# Substitutions in a nanobody designed against a YraN family protein

Target, a YraN family protein from Senegalimassilia: MVGIDTQHEAEGIAARFLTRHGYEIIARRWRCPSGTADIIARDSEELVFAGVAASRKAHPAARPVDSEKRARLESVAAAFTSRYDAECIPFRFDVVSVVIYDGSDRAMIRHHINALG

Starting nanobody (VHH), numbered sequentially along the chain: EVQLVESGGGLVQPGGSLRLSCAASGFTFSNYDMAWFRQAPGKEREFVAESSTSGKAKYGASVVGRFTMSRDDSKNTVYLQMNSLRAEDTAVYYCAAGETEGSILELLYWGQGTLVTVSS

Structure prediction before any mutation:
Amino acid sequence: MVGIDTQHEAEGIAARFLTRHGYEIIARRWRCPSGTADIIARDSEELVFAGVAASRKAHPAARPVDSEKRARLESVAAAFTSRYDAECIPFRFDVVSVVIYDGSDRAMIRHHINALG
Amino acid sequence: EVQLVESGGGLVQPGGSLRLSCAASGFTFSNYDMAWFRQAPGKEREFVAESSTSGKAKYGASVVGRFTMSRDDSKNTVYLQMNSLRAEDTAVYYCAAGETEGSILELLYWGQGTLVTVSS
Repeated sequence: MVGIDTQHEAEGIAARFLTRHGYEIIARRWRCPSGTADIIARDSEELVFAGVAASRKAHPAARPVDSEKRARLESVAAAFTSRYDAECIPFRFDVVSVVIYDGSDRAMIRHHINALG
Repeated sequence: EVQLVESGGGLVQPGGSLRLSCAASGFTFSNYDMAWFRQAPGKEREFVAESSTSGKAKYGASVVGRFTMSRDDSKNTVYLQMNSLRAEDTAVYYCAAGETEGSILELLYWGQGTLVTVSS
């Protein structure tokens, strides 16, 4: 578990990373009754619901997707696409793992495309 | 197909020296900041050294004065010269490549590591 400041810092890092890699950021911390999407982005083909896995531990390959978080993200995606009349647009779930090192001067970033399958 | 391959690890006595190398391929080497990290058994991965694209180096407090990082863009290789080694330097040493965004070095590619053991 990381503190909320660490999570929000990691979300900022992830959003900038996705922007540099050609994604358009549509929303950050988009909320609905069933939960929050950390980042909603678009590549040329799909909506991307990207969960940000923040850590100060040394493991860059973490894919921290438990069954509760996955179910919440699915519900959030359904809410988003319903609200914005976007049910016809294909979407996927990605994870961006961000490990922030002491002092916050350095970060390890790993993007897991289609991580929830 | 980005690859970072570390070499030069081994067993060395306290007070000794060792030189690590990291050969890079699959990207334009001169455009990336390079870094060394290490991870001792059961501990968090720790910053050791970085070299900017211009070759300017920074060091972690625990190694400053003892370790020297350099880069050779003609060979797509970075080096870590480790002198005055101590038992606490025992770790797997990782090479990494990244880009600086604002005040943060963002490390995008990592090697598999090379083991350095400092033991009497």

Calculation, not experiment, supplies every structure here and every verdict on whether a substitution strengthens, weakens or maintains binding.

1. With Ile104Ala and Leu107Ser in CDR3, the nanobody is predicted to bind more weakly than the parent (the best design so far, here the starting one). In the parent, Ile104 rests against target Ile13, Asp105 and Arg106, and Leu107 forms main-chain hydrogen bonds with target Ala107 and Ile109. The variant cannot be placed reliably. Loss of hydrophobic bulk is a plausible cause, at either position or both.

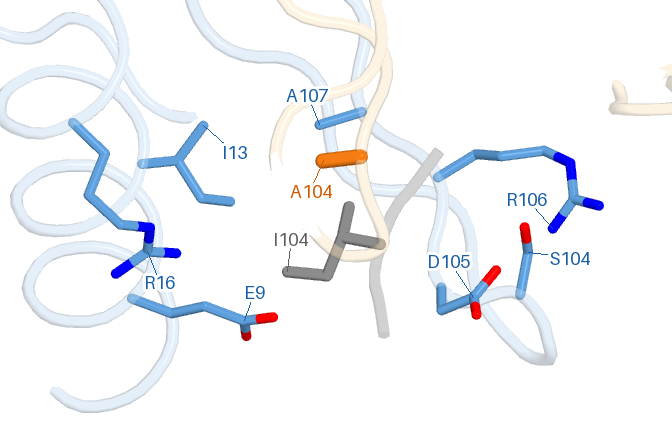
Ile104Ala near target Ile13, Asp105 and Arg106, with the old side chain gray, the new one orange and target residues blue. Throughout, dashed lines are the polar contacts of just the one model drawn; some don't hold up in repeat predictions, and the text doesn't count them.

2. Ser103Thr, in CDR3, scores level with the parent and is not kept. Either residue only grazes target Asp105, so the added methyl group probably has little to act on. Nanobody Ile104 loses its contact with Asp105 at no evident cost.

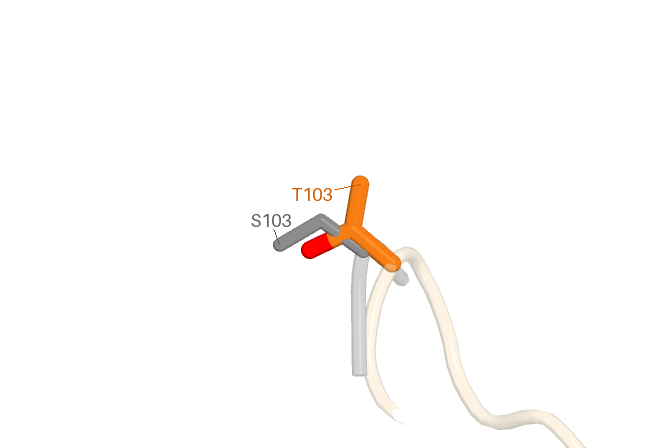
Ser103Thr, with no target residue near enough to draw.

3. The calculation disfavors Glu50Lys in CDR2 combined with Ser103Asn. The parent's Glu50 forms a salt bridge with target Arg106, and the variant has no dependable binding mode. A lysine facing that arginine would turn attraction into repulsion, a likelier cause than the change at peripheral Ser103, although this round does not separate them.

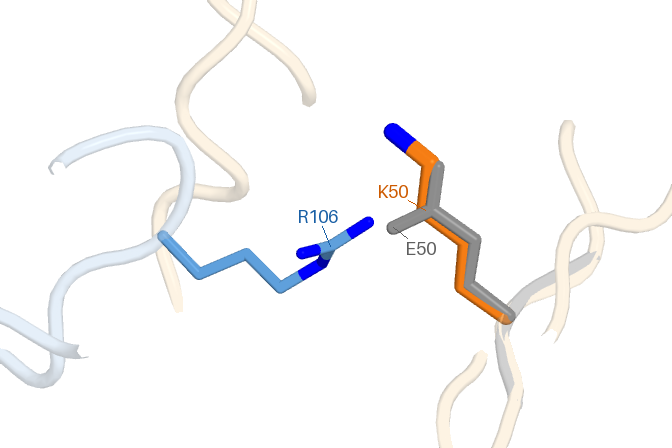
Glu50Lys near target Arg106, overlaid on the parent's pose.

4. Leu107Ile gives a poorer predicted binder. Leu107 pairs through its backbone with Ala107 and Ile109 of a target strand, whereas the isoleucine variant finds no convincing pose. Because the two residues are isomers, side-chain shape seems to matter: branching next to the backbone may fit badly here.

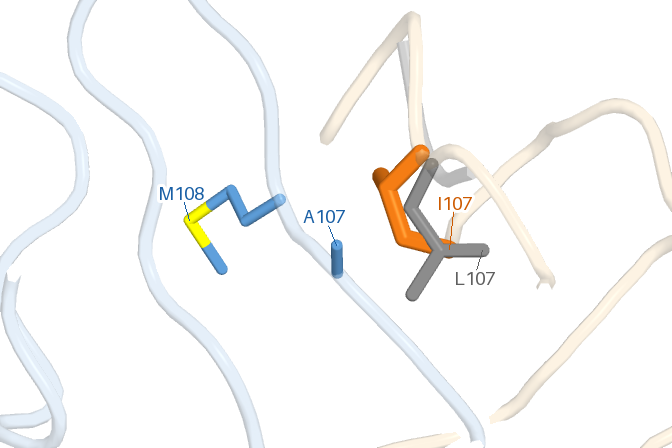
Leu107Ile near target Ala107 and Met108, overlaid on the parent's pose.

5. Glu106Tyr, in CDR3, is predicted to bind much more tightly and becomes the parent. The glutamate forms a salt bridge with target Arg20 and touches Ile109. Tyrosine gives up the bridge but lies against Ile13, Phe17 and Ile109, a hydrophobic patch where a target helix meets the strand. Covering this patch with an uncharged side chain probably outweighs the lost ion pair. Nanobody Leu107 also gains packing against target Tyr101 and Ala107, while Glu101 stops packing on Arg20.

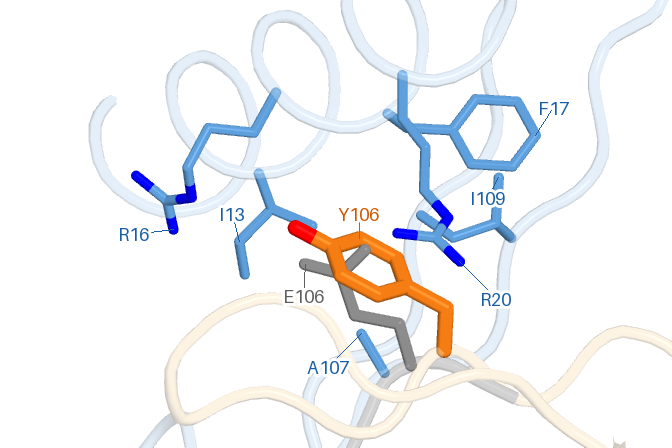
Glu106Tyr among target Ile13, Arg16, Phe17, Arg20 and Ile109.

6. Thr100Arg and Glu101Asp, both in CDR3, together score above the parent and are carried forward. Thr100 only brushes target Arg20, while Arg100 hydrogen-bonds to it through the backbone. Glu101 forms a salt bridge with Arg20 alone; the shorter Asp101 bridges to Arg16 as well, packs on Arg20 and makes a backbone hydrogen bond to Arg16. Nanobody Glu99 gains a hydrogen bond to target His21, and framework Trp110 reaches target Tyr101. The loop appears better matched to the basic helix, but neither substitution can be credited individually.

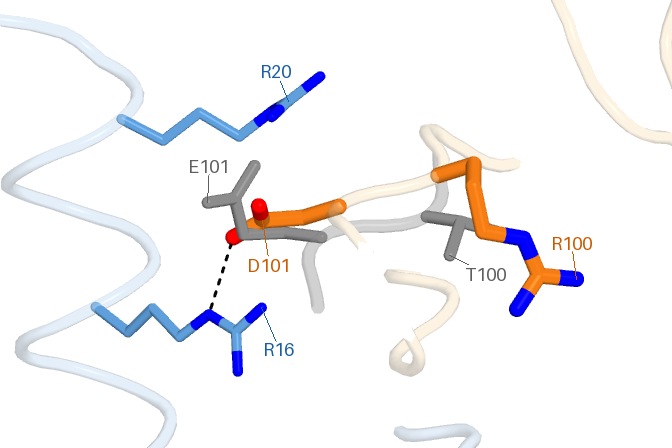
Thr100Arg and Glu101Asp beside target Arg16 and Arg20.

7. Asp101Tyr with Leu108Ile, also in CDR3, is computed to be unfavorable. The new tyrosine packs on target Arg20 but cannot replace the aspartate's salt bridges. The hydrogen bonds from nanobody Glu99 and Arg100 disappear, and Tyr106 trades packing on Arg20 for a hydrogen bond to Arg16. Ile108 meets target Phe17 as leucine does, so suspicion falls on position 101.

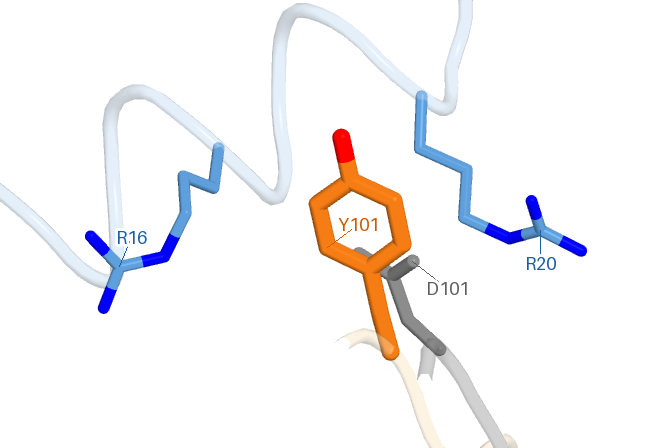
Asp101Tyr beside target Arg16 and Arg20.

8. Leu107Tyr scores far below the parent. Besides its strand pairing, Leu107 now packs against target Tyr101 and Ala107; with tyrosine, no reliable complex emerges. The ring may be too large for the space that leucine occupies while the backbones stay paired.

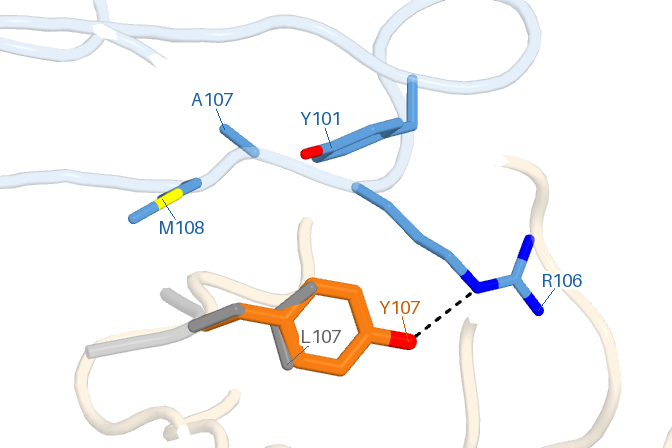
Leu107Tyr near target Tyr101, Arg106, Ala107 and Met108.

9. The Asp101His variant is predicted to bind more weakly. Histidine packs on target Arg20 and hydrogen-bonds to it, but the salt bridges and all contact with Arg16 are gone. Nanobody Glu99 and Arg100 again lose their hydrogen bonds, and Tyr106 leaves Arg20. A polar but largely neutral ring seems a poor replacement for a carboxylate beside these arginines.

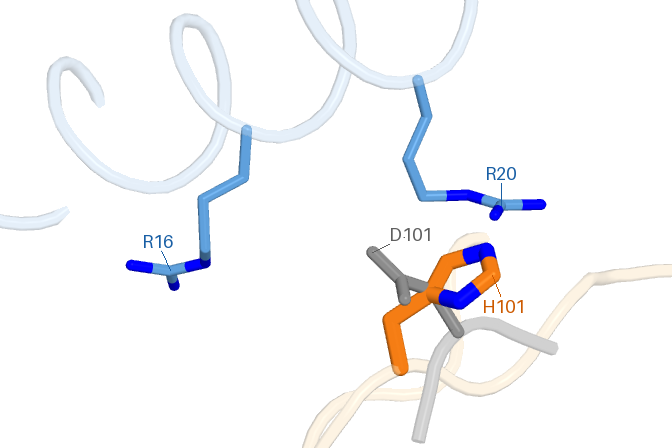
Asp101His beside target Arg16 and Arg20.

10. Glu50Tyr is strongly disfavored by the calculation. The salt bridge to target Arg106 vanishes, and the tyrosine makes no persistent contact in its place. Farther away, nanobody Tyr106 loses target Arg20 and Trp110 loses target Tyr101. The CDR2 charge pair may therefore help seat the whole nanobody.

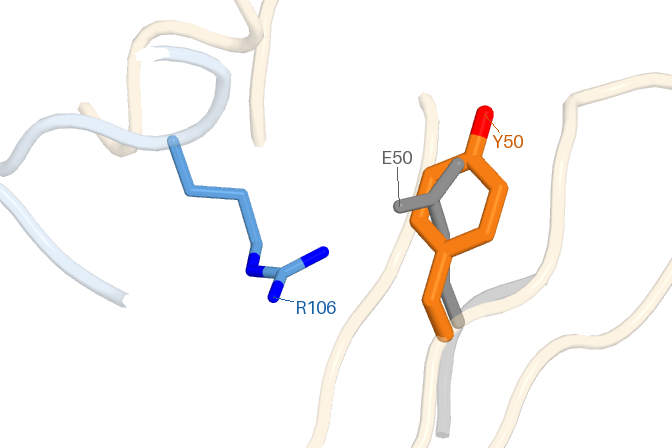
Glu50Tyr near target Arg106.

11. Combining Leu105Ile and Leu107Ala in CDR3 yields a much poorer predicted binder. The parent's Leu105 pairs with the backbone of target Asp105 and Ala107 and packs on Arg106, and Leu107 continues the pairing along the strand. The variant cannot be positioned with confidence. Altered branching at 105 and lost bulk at 107 could each unsettle this segment.

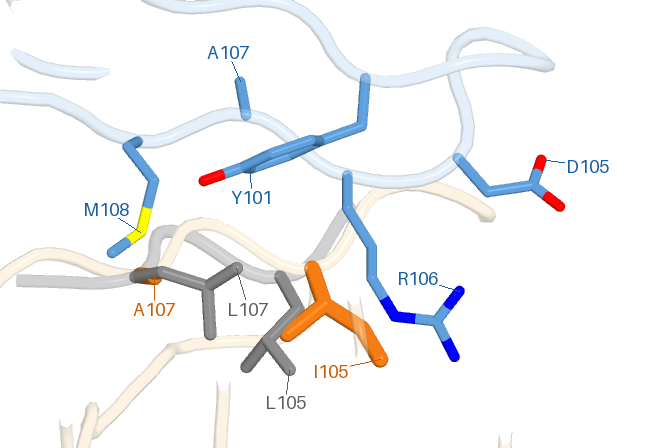
Leu105Ile and Leu107Ala near target Tyr101 and Asp105 to Met108.

12. Leu108Ile alone leaves predicted binding essentially unchanged, and the parent stays. Both isomers pack on target Phe17. Nanobody Tyr106 exchanges its Arg20 contact for a hydrogen bond to the backbone of target Ile13, and Trp110 loses target Tyr101. This tolerance supports attributing the decline in round 7 to Asp101Tyr.

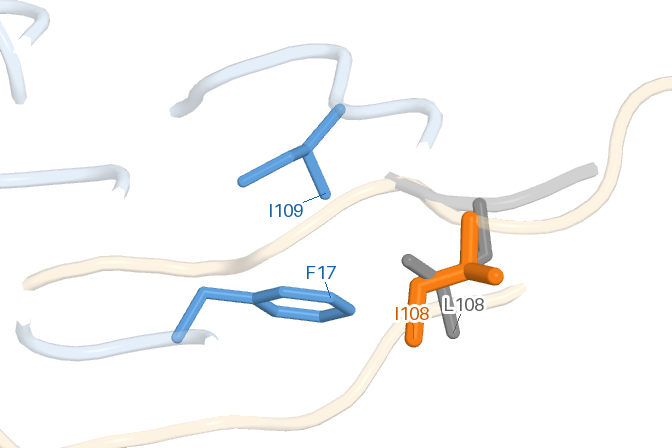
Leu108Ile beside target Phe17 and Ile109.

13. Leu107Phe is computed to be highly unfavorable. Phenylalanine keeps the main-chain bond to target Ala107 but loses the one to Ile109, and it packs on Arg106 instead of Tyr101 and Ala107. Nanobody Leu105 no longer packs on Arg106, and the hydrogen bonds from Glu99 to His21 and from Asp101 to Arg16 are lost. The ring seems to pry the paired strands partly apart, suggesting that the hydroxyl was not tyrosine's main problem in round 8.

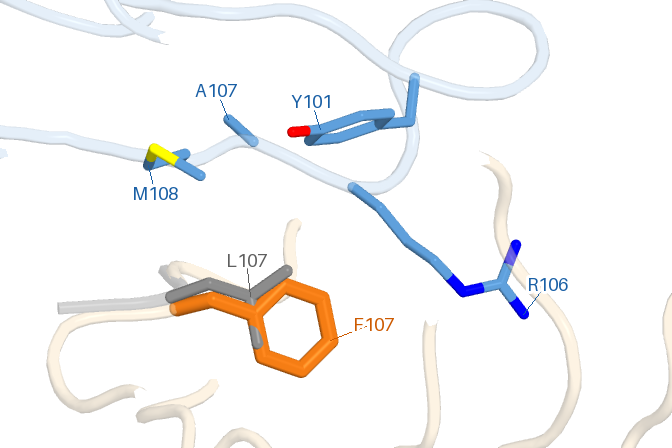
Leu107Phe near target Tyr101, Arg106, Ala107 and Met108.

14. On its own, Glu50Lys is predicted to bind far more weakly. The acidic partner of target Arg106 becomes a like charge, and no credible pose remains. Since neutral tyrosine also fares badly here, the missing salt bridge probably matters in addition to any repulsion.

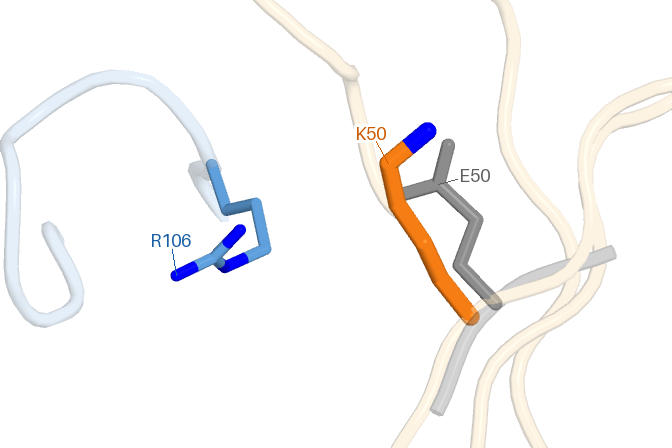
Glu50Lys near target Arg106.

15. Ser103Ala with Leu105Asp scores well below the parent, by a large margin. Ser103 makes only glancing contact with target Arg16 and Asp105, whereas Leu105 belongs to the strand pairing and packs on target Arg106. The variant's placement is uncertain. Aspartate is a poor strand former and would lie near the target's own Asp105, making it the likelier culprit, though the two effects are not separated.

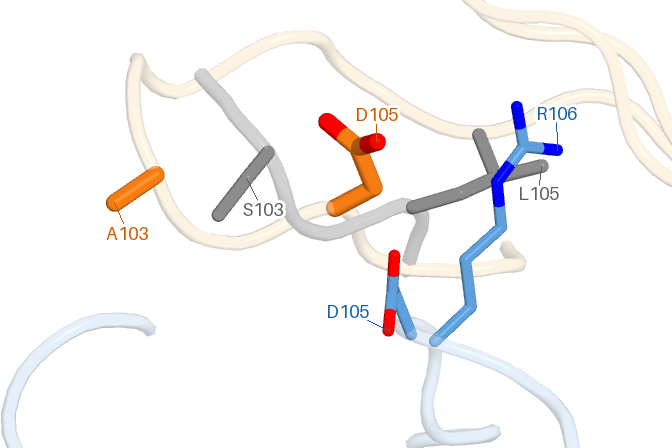
Leu105Asp and Ser103Ala near target Asp105 and Arg106.

16. The calculation disfavors Asp101Tyr as a single substitution. Only packing on target Arg20 survives at this position. As with histidine, the salt bridges go, together with the hydrogen bonds from nanobody Glu99 and Arg100 and the contact of Tyr106 with Arg20. This substitution is thus sufficient to account for round 7.

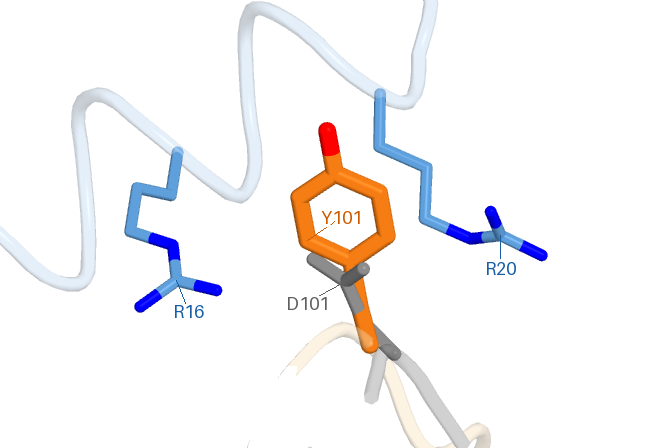
Asp101Tyr beside target Arg16 and Arg20.

17. Gly102Lys and Tyr106Thr, both in CDR3, make a poorer predicted binder. Gly102 skims target Arg16, and lysine finds no lasting partner. Thr106 touches Ile109 and hydrogen-bonds to Arg20 but gives up the tyrosine's packing on Ile13, Phe17 and Arg20. Nanobody Arg100 and Asp101 lose their backbone hydrogen bonds, Asp101 packs on Arg16, and Ile104 replaces Leu105 against target Arg106. The cause could be a polar residue at the hydrophobic patch, lost glycine flexibility, or added positive charge near Arg16.

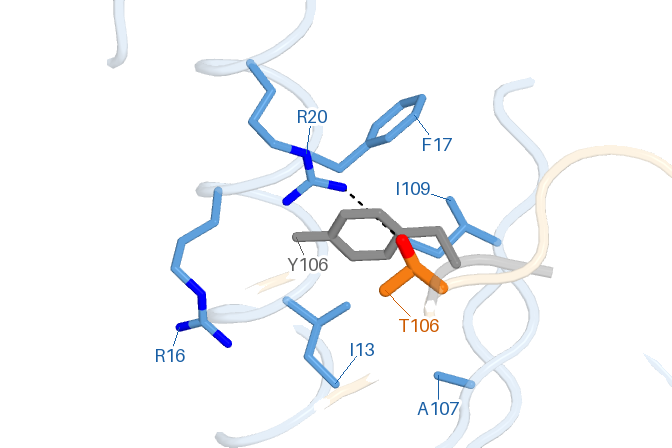
Tyr106Thr among target Ile13, Arg16, Phe17, Arg20 and Ile109.

18. Tyr106Ile is favored by the calculation and is kept. Isoleucine packs only on target Ile109, relinquishing Ile13, Phe17 and Arg20. The surrounding contacts shift as in round 17, and nanobody Glu99 additionally packs on target His21. The contacts alone do not explain the gain. Isoleucine's preference for strand conformations may help, and because threonine shares that preference, its nonpolar character may also count. Aromaticity is evidently not required.

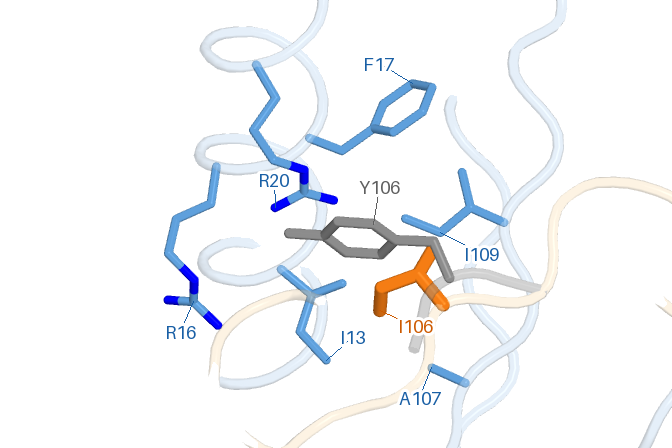
Tyr106Ile among target Ile13, Arg16, Phe17, Arg20 and Ile109.

The best design overall comes from round 18 and differs from the start by Thr100Arg, Glu101Asp and Glu106Ile. It is predicted to bind much more tightly than the starting nanobody, with a confidently modelled interface.

Final nanobody: EVQLVESGGGLVQPGGSLRLSCAASGFTFSNYDMAWFRQAPGKEREFVAESSTSGKAKYGASVVGRFTMSRDDSKNTVYLQMNSLRAEDTAVYYCAAGERDGSILILLYWGQGTLVTVSS

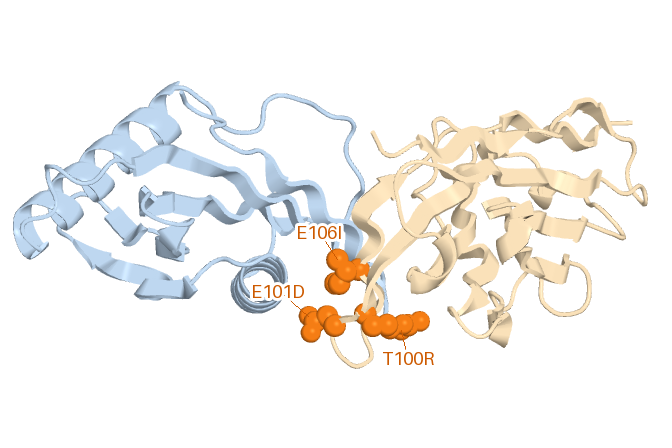
The final complex, with the target pale blue, the nanobody pale orange and side chains that differ from the start as orange spheres.

The predictions favor a CDR3 that pairs, through the backbone of residues 105 and 107, with target Asp105, Ala107 and Ile109. Leucine is preferred at 107, where isoleucine and aromatic rings are disfavored. Leu105 and Ile104, the latter against target Ile13 and Arg106, seem worth keeping, although each was changed only alongside position 107 or 103. Position 106 does best with a hydrophobic side chain against target Ile109, isoleucine ahead of tyrosine and both ahead of glutamate. Position 108 accepts leucine or isoleucine against target Phe17.

Around this core, the calculations favor acidic partners for the target's arginines: Glu50 for Arg106, and Asp101 for Arg16 and Arg20. Lysine or tyrosine at 50 and histidine or tyrosine at 101 are best avoided. Arg100 arrived together with Asp101 and makes no steady contact in the final model, so its value is unclear, while position 103 tolerates threonine. The remaining contacts were never varied: Glu99 with target Arg20 and His21, and framework Phe37, Glu44, Arg45, Phe47 and Trp110 with target Tyr101, Lys57, Ala58, Arg106 and Met108, respectively.